# A nanobody against a Streptomyces anti-sigma factor antagonist

The binder covers a surface of helices and loops on its target, an anti-sigma factor antagonist from Streptomyces. Leucines, alanines and cysteines offer nonpolar packing there, interspersed with positively charged arginines. All structures and binding outcomes below are computational estimates, and none has been measured.

Target sequence: MTPPANPHARTRSSGRFTVVEVTGEIDLATADLLAEHLDAASRRETPDVLVDLRRVEFFDCSGLRALCRAEERARRGGGRLRLVVEGRAVRRLLVAARLTDRFPPLAEIPGEEPEFEE

Starting nanobody: QVQLQESGGGVVGPGGSLRLACAFSGRTSNIELVAWFRQTPGEERDFVAAIGIEGGDTSYGDFVEGRFTITRDNAKNTVNLQMNFLKPEDTADYYCAAFTIDSDLDADLYWGQGTQVTVSS

Numbering runs sequentially along each chain, not by an antibody scheme. Each round modifies the running best, initially the starting nanobody, and is compared with it.

## CDR contacts around the target's Ala97 and Arg102

Round 1 changes leucine 33 to serine in CDR1 and leucine 105 to isoleucine in CDR3. The variant ranks far lower and is dropped. Leu33 packs against the target's Ala97, and the backbone at 105 hydrogen-bonds to the target's Arg102, but the variant has no reliable placement. Losing nonpolar cover over Ala97 is a plausible cause, although neither substitution is tested alone.

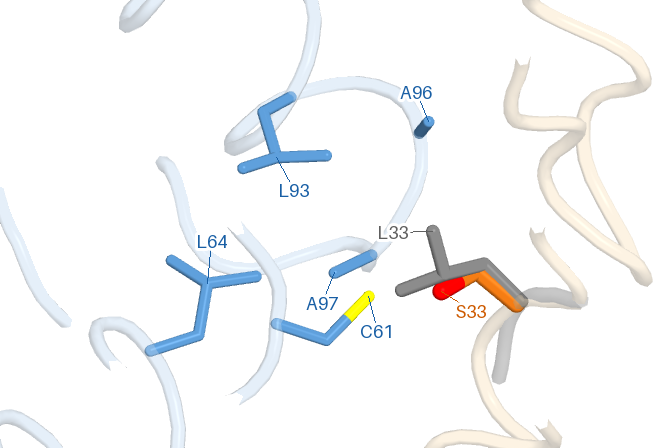
Leucine 33 to serine, overlaid on the earlier pose near target Leu93 and Ala97, with the old side chain gray, the new orange and target residues blue. In every panel, a dashed line is a polar contact in that particular model; the text follows the consensus of the predictions, so the two can differ.

Round 2 changes leucine 105 to serine. Predicted affinity is about the same, so the starting design stays. The hydrogen bond to the target's Arg102 survives, as suits a contact made through the backbone.

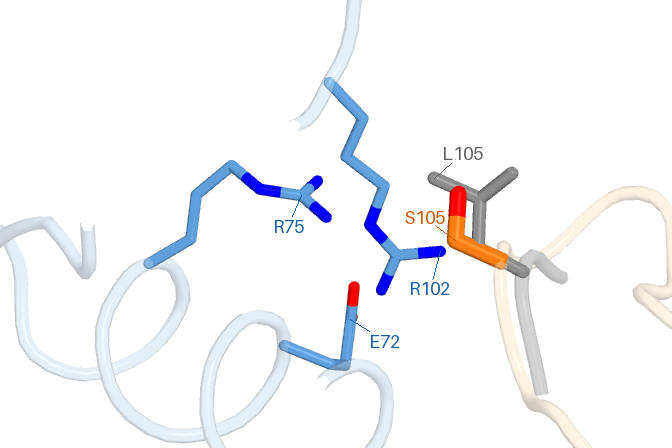
Leucine 105 to serine, with target Glu72, Arg75 and Arg102.

Round 3 combines glutamate 32 to arginine in CDR1 with leucine 105 to glycine. This design ranks higher and becomes the running best. Glu32 formed a salt bridge with the target's Arg98. Arg32 instead hydrogen-bonds to the backbone of target Ala97 and Arg98, still packing on Ala97, while the binder's Glu54 takes over the salt bridge. Gly105 keeps its backbone bond. The reorganization around Arg98 may explain the gain, but the substitutions are not separated.

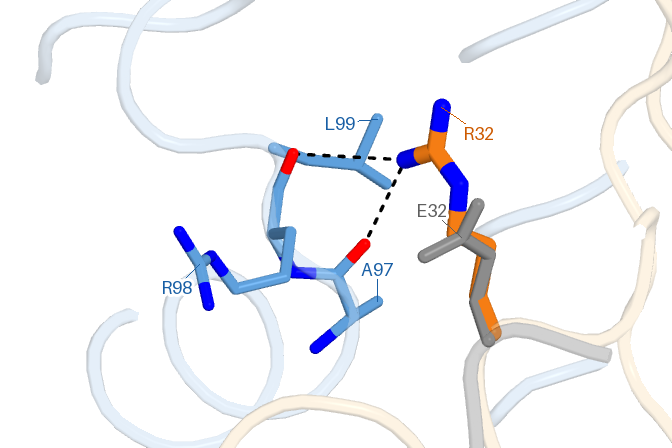
Glutamate 32 to arginine, with target Ala97, Arg98 and Leu99.

## The nonpolar patch at the target's Cys61 and Leu99

Round 4 changes alanine 35 to isoleucine in CDR1 and aspartate 57 to serine in CDR2. Predicted affinity is higher, and both are carried forward. Ala35 had no consistent contact, whereas the longer Ile35 reaches the target's Cys61. Position 57 goes from packing on the target's Ala96 to grazing it. Better nonpolar filling could help, as could removing a charge beside an alanine.

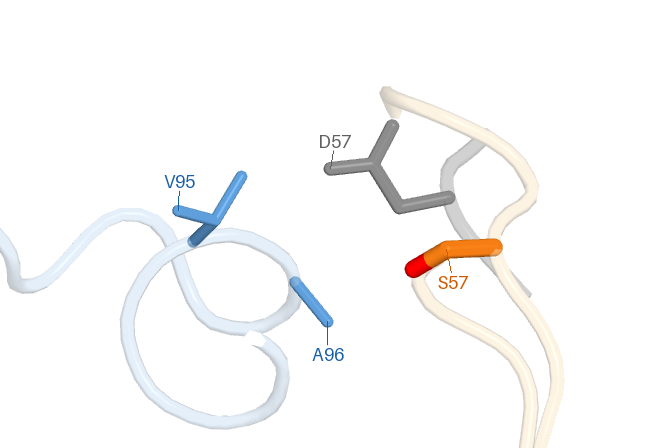
Aspartate 57 to serine, with target Val95 and Ala96.

In round 5, CDR3's phenylalanine 99 to leucine ranks far lower and is discarded. The ring spans target Cys61, Leu64, Arg65 and Leu99, while leucine reaches only Leu64 and Arg65. The binder's Arg32 also loses its bond to the target's Arg98 backbone. A smaller side chain apparently underfills this site.

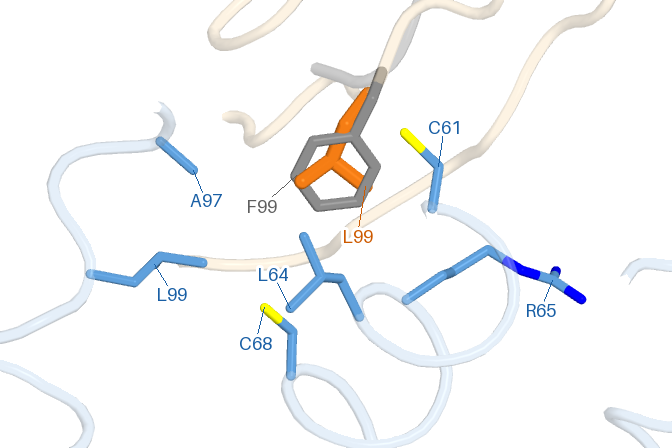
Phenylalanine 99 to leucine, with target Cys61, Leu64, Arg65 and Leu99.

Round 6 pairs serine 29 to isoleucine in CDR1 with leucine 109 to serine in CDR3. Predicted affinity is lower, leaving the running best in place. Position 29 loses a faint touch with the target's Arg98. Ser109 retains the target's Cys61 but not Arg65, whose hydrocarbon stem may prefer a larger nonpolar neighbor. The binder's Arg32 again loses its Arg98 backbone bond.

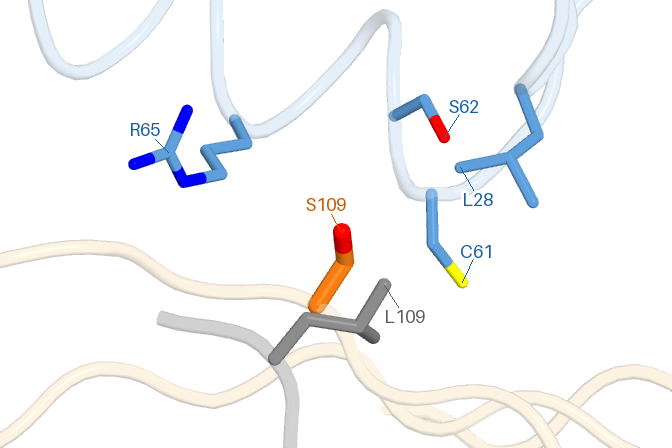
Leucine 109 to serine, with target Cys61, Ser62 and Arg65.

Round 7 tries phenylalanine 99 to tyrosine. It ranks far lower and is not kept. The phenylalanine's packing from target Cys61 to Leu99 gives way to an uncertain pose. Tyrosine adds only a hydroxyl, which may lack room or a polar partner here.

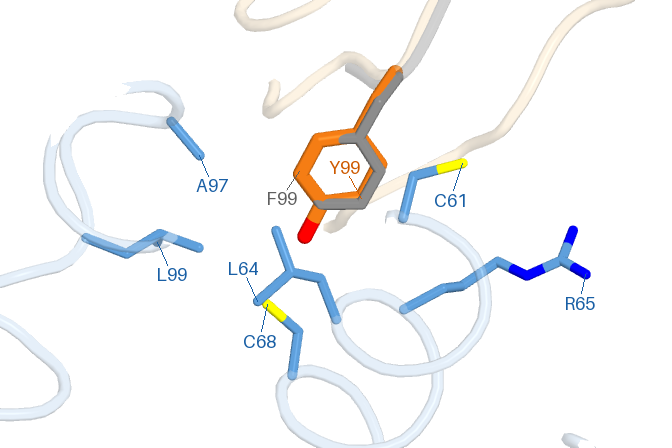
Phenylalanine 99 to tyrosine, overlaid on the earlier pose with target Cys61, Leu64 and Leu99.

With CDR3's isoleucine 101 to tryptophan in round 8, predicted affinity is far lower, so isoleucine stays. It packs against the target's Leu99, whereas the variant cannot be placed with confidence. The bulky indole may not fit.

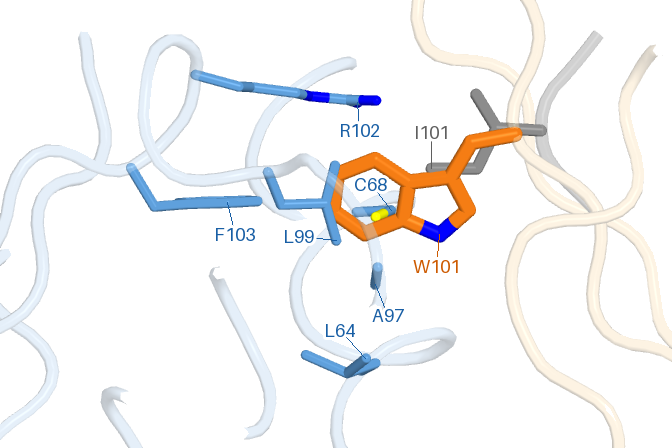
Isoleucine 101 to tryptophan, overlaid on the earlier pose with target Cys68, Leu99 and Phe103.

## The loop at the target's Arg98

Round 9 changes arginine 32 to asparagine and, in CDR3, aspartate 108 to glutamate. The pair ranks far lower and is dropped. Asn32 keeps the hydrogen bond and packing with the target's Ala97 but loses both with Arg98. Glu108 preserves the salt bridge to the target's Arg69 and adds another to Arg65. Asparagine's short reach may outweigh that addition, though either substitution could be responsible.

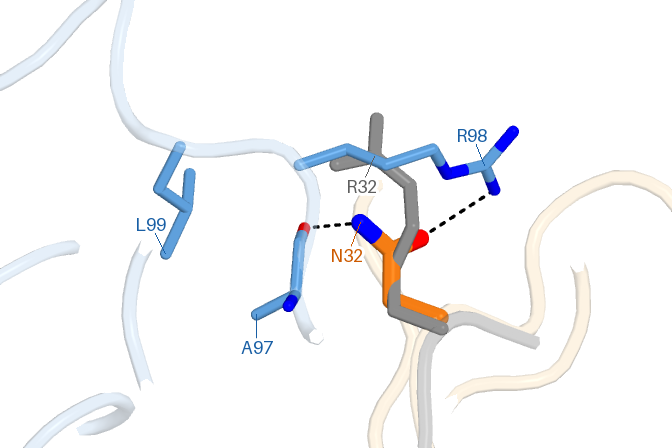
Arginine 32 to asparagine, with target Ala97, Arg98 and Leu99.

Round 10 brings arginine 32 to lysine and CDR2's glutamate 54 to lysine. Predicted affinity is far lower, and neither is retained. Both original residues engage the target's Arg98, while the variant has no dependable pose. Lys54 would replace a salt bridge with repulsion, and Lys32 offers fewer hydrogen-bond donors than arginine.

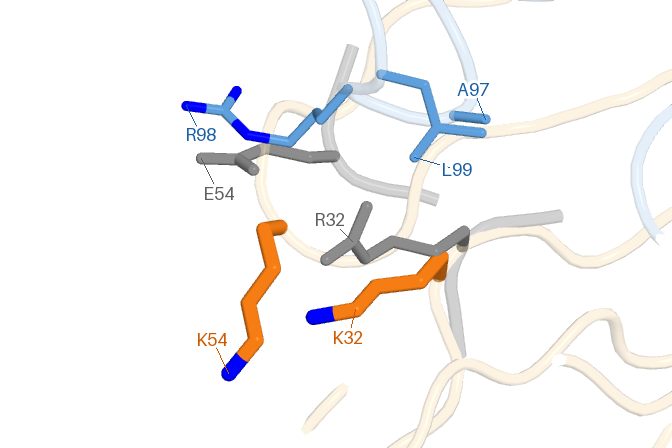
Arginine 32 to lysine and glutamate 54 to lysine, with target Ala97 and Arg98.

Round 11, arginine 32 to aspartate with leucine 33 to tryptophan, ranks far lower and is set aside. No trustworthy pose emerges. Aspartate cannot donate Arg32's hydrogen bonds to the target backbone, and tryptophan may crowd target Ala96 and Ala97, where Leu33 packs. Negative charge alone is an unlikely explanation, since the starting design has Glu32.

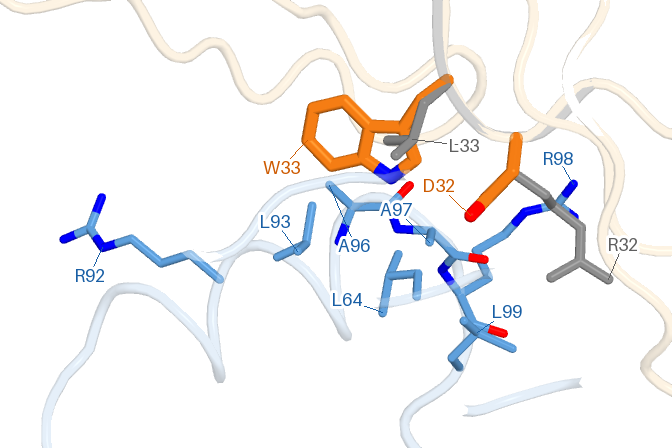
Arginine 32 to aspartate and leucine 33 to tryptophan, overlaid on the earlier pose with target Ala96, Ala97 and Arg98.

## CDR3 along the target's Arg65 and Arg69 helix

Round 12 changes aspartate 106 to tyrosine. Predicted affinity is higher, making this the running best. Asp106 sat near the like-charged Glu72 of the target. Tyr106 instead packs on the target's Arg69 and hydrogen-bonds to it. Relieved repulsion and the new contact probably both contribute.

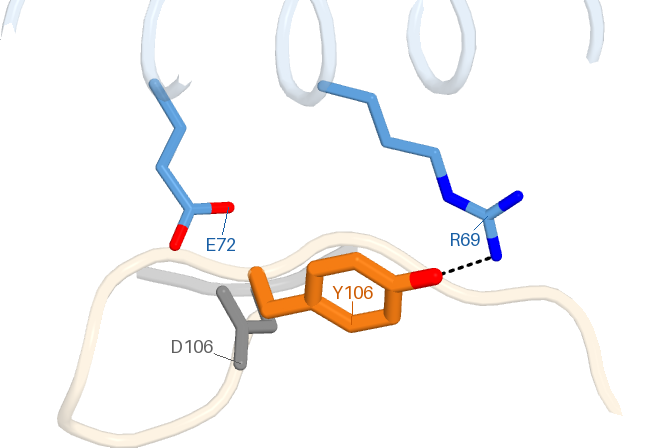
Aspartate 106 to tyrosine, with target Arg69 and Glu72.

In round 13, isoleucine 101 to glutamate ranks far lower and is not adopted. Packing on the target's Leu99 is exchanged for a salt bridge with its Arg102, and the binder's Phe37 loses the target's Leu28. Together with the tryptophan result, this suggests that position 101 needs a moderately sized hydrophobe.

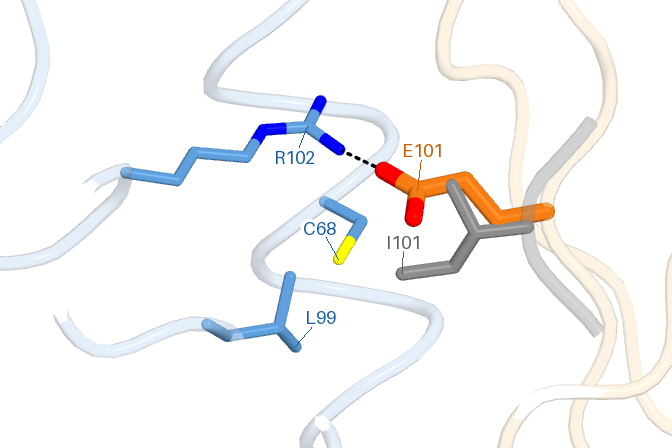
Isoleucine 101 to glutamate, with target Cys68, Leu99 and Arg102.

Round 14 combines isoleucine 35 to methionine with leucine 109 to isoleucine. Predicted affinity is lower, so both revert. Met35 still meets the target's Cys61, and Ile109 keeps target Cys61 and Arg65 while adding Ser62. The binder's Phe37 loses Cys61, but the contacts do not clearly explain the drop.

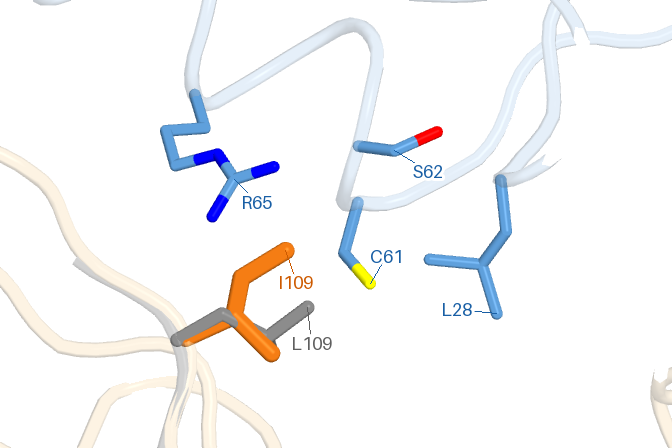
Leucine 109 to isoleucine, with target Cys61, Ser62 and Arg65.

Round 15 changes serine 57 to lysine and leucine 109 to asparagine. The design ranks far lower and is discarded. Lys57 now packs on target Val95 and Ala96, and Asn109 keeps leucine's partners while hydrogen-bonding to the target's Ser62 backbone. However, the binder's Arg32 loses its Ala97 packing and Arg98 backbone bond, and its Phe37 loses the target's Leu28. The local additions may come at the expense of the wider fit.

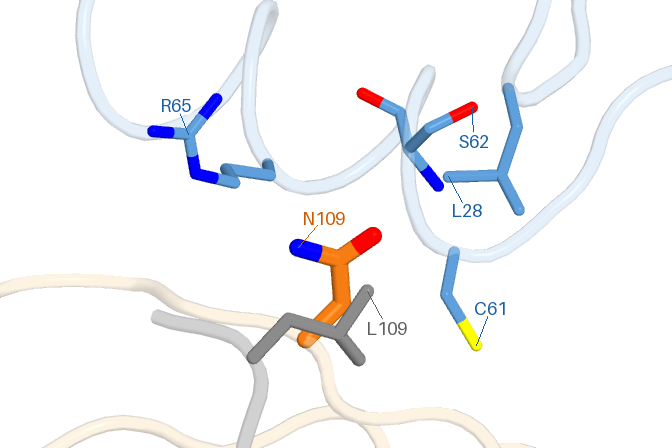
Leucine 109 to asparagine, with target Cys61, Ser62 and Arg65.

Round 16, glycine 105 to alanine, leaves predicted affinity essentially unchanged, and glycine stays. The backbone bond to the target's Arg102 persists, again suggesting that this side chain matters little.

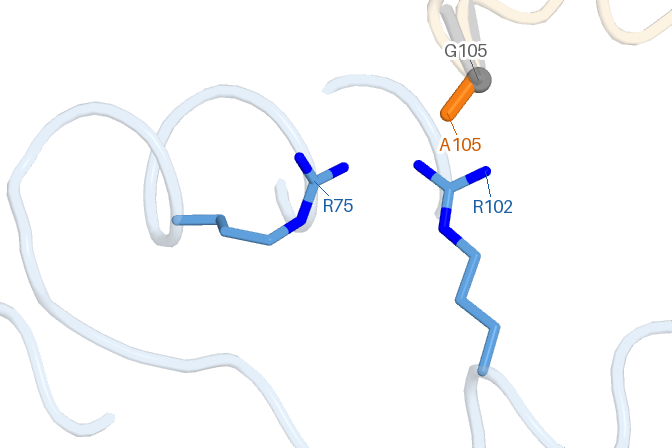
Glycine 105 to alanine, with target Arg75 and Arg102.

Round 17 pairs glycine 105 to aspartate with alanine 107 to proline. It ranks about level and is not carried forward. Asp105 keeps the backbone bond, packs on the target's Arg102 and forms a salt bridge with its Arg75. Pro107 retains target Arg65 and Cys68 but trades a backbone hydrogen bond to Arg69 for packing. The binder's Asp108 loses its Arg69 salt bridge, so gains and losses may cancel.

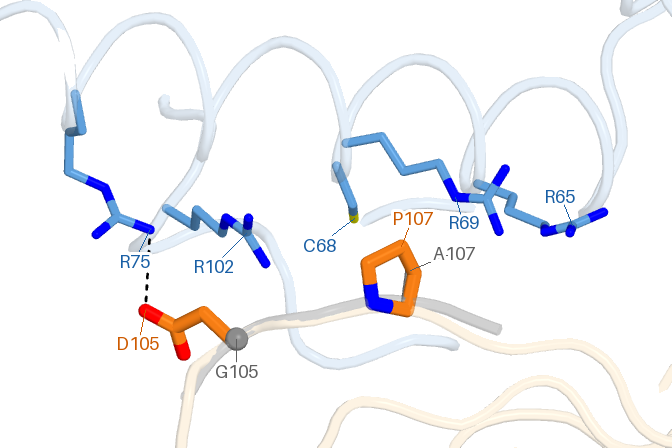
Glycine 105 to aspartate and alanine 107 to proline, with target Arg69, Arg75 and Arg102.

## The whole interface

The best design overall comes from round 12. It carries Arg32, Ile35, Ser57, Gly105 and Tyr106, ranks far higher than the start, and has a confidently predicted interface.

Final nanobody: QVQLQESGGGVVGPGGSLRLACAFSGRTSNIRLVIWFRQTPGEERDFVAAIGIEGGSTSYGDFVEGRFTITRDNAKNTVNLQMNFLKPEDTADYYCAAFTIDSDGYADLYWGQGTQVTVSS

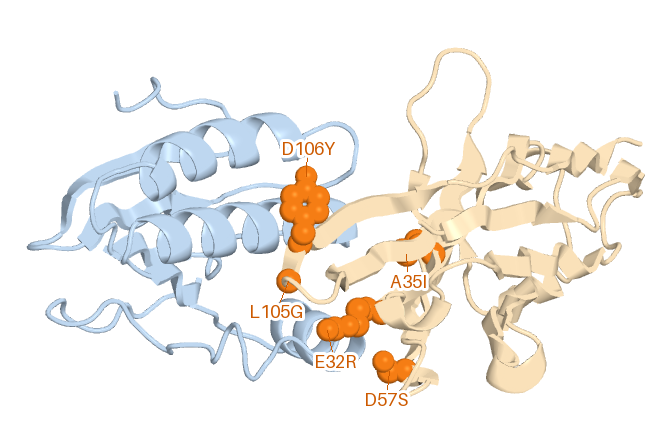
The final complex, with the target pale blue, the binder pale orange and side chains that differ from the start as orange spheres.

The predictions favor closely fitted nonpolar side chains at the center. The clearest cases are the binder's Phe99, against target Cys61, Leu64 and Arg65, and its Ile101, against target Leu99. Paired substitutions give weaker support to binder Leu33 over target Ala96 and Ala97, and to binder Ile35 and Leu109 at target Cys61. The framework's Phe37, Phe47 and Trp111 extend the packing to target Leu28 and Phe58.

Around this center, the favored design serves the target's arginines. The binder's Arg32 donates hydrogen bonds to the Ala97 and Arg98 backbone, its Glu54 pairs with Arg98, and its Tyr106 and Asp108 engage Arg69. Binder position 105 contributes through its backbone and accepts several side chains.

The predictions argue against shrinking or hydroxylating the binder's Phe99, placing bulk or charge at its position 101, and leaving an acid at 106 beside the target's Glu72. They also discourage giving up established packing for an extra salt bridge or hydrogen bond.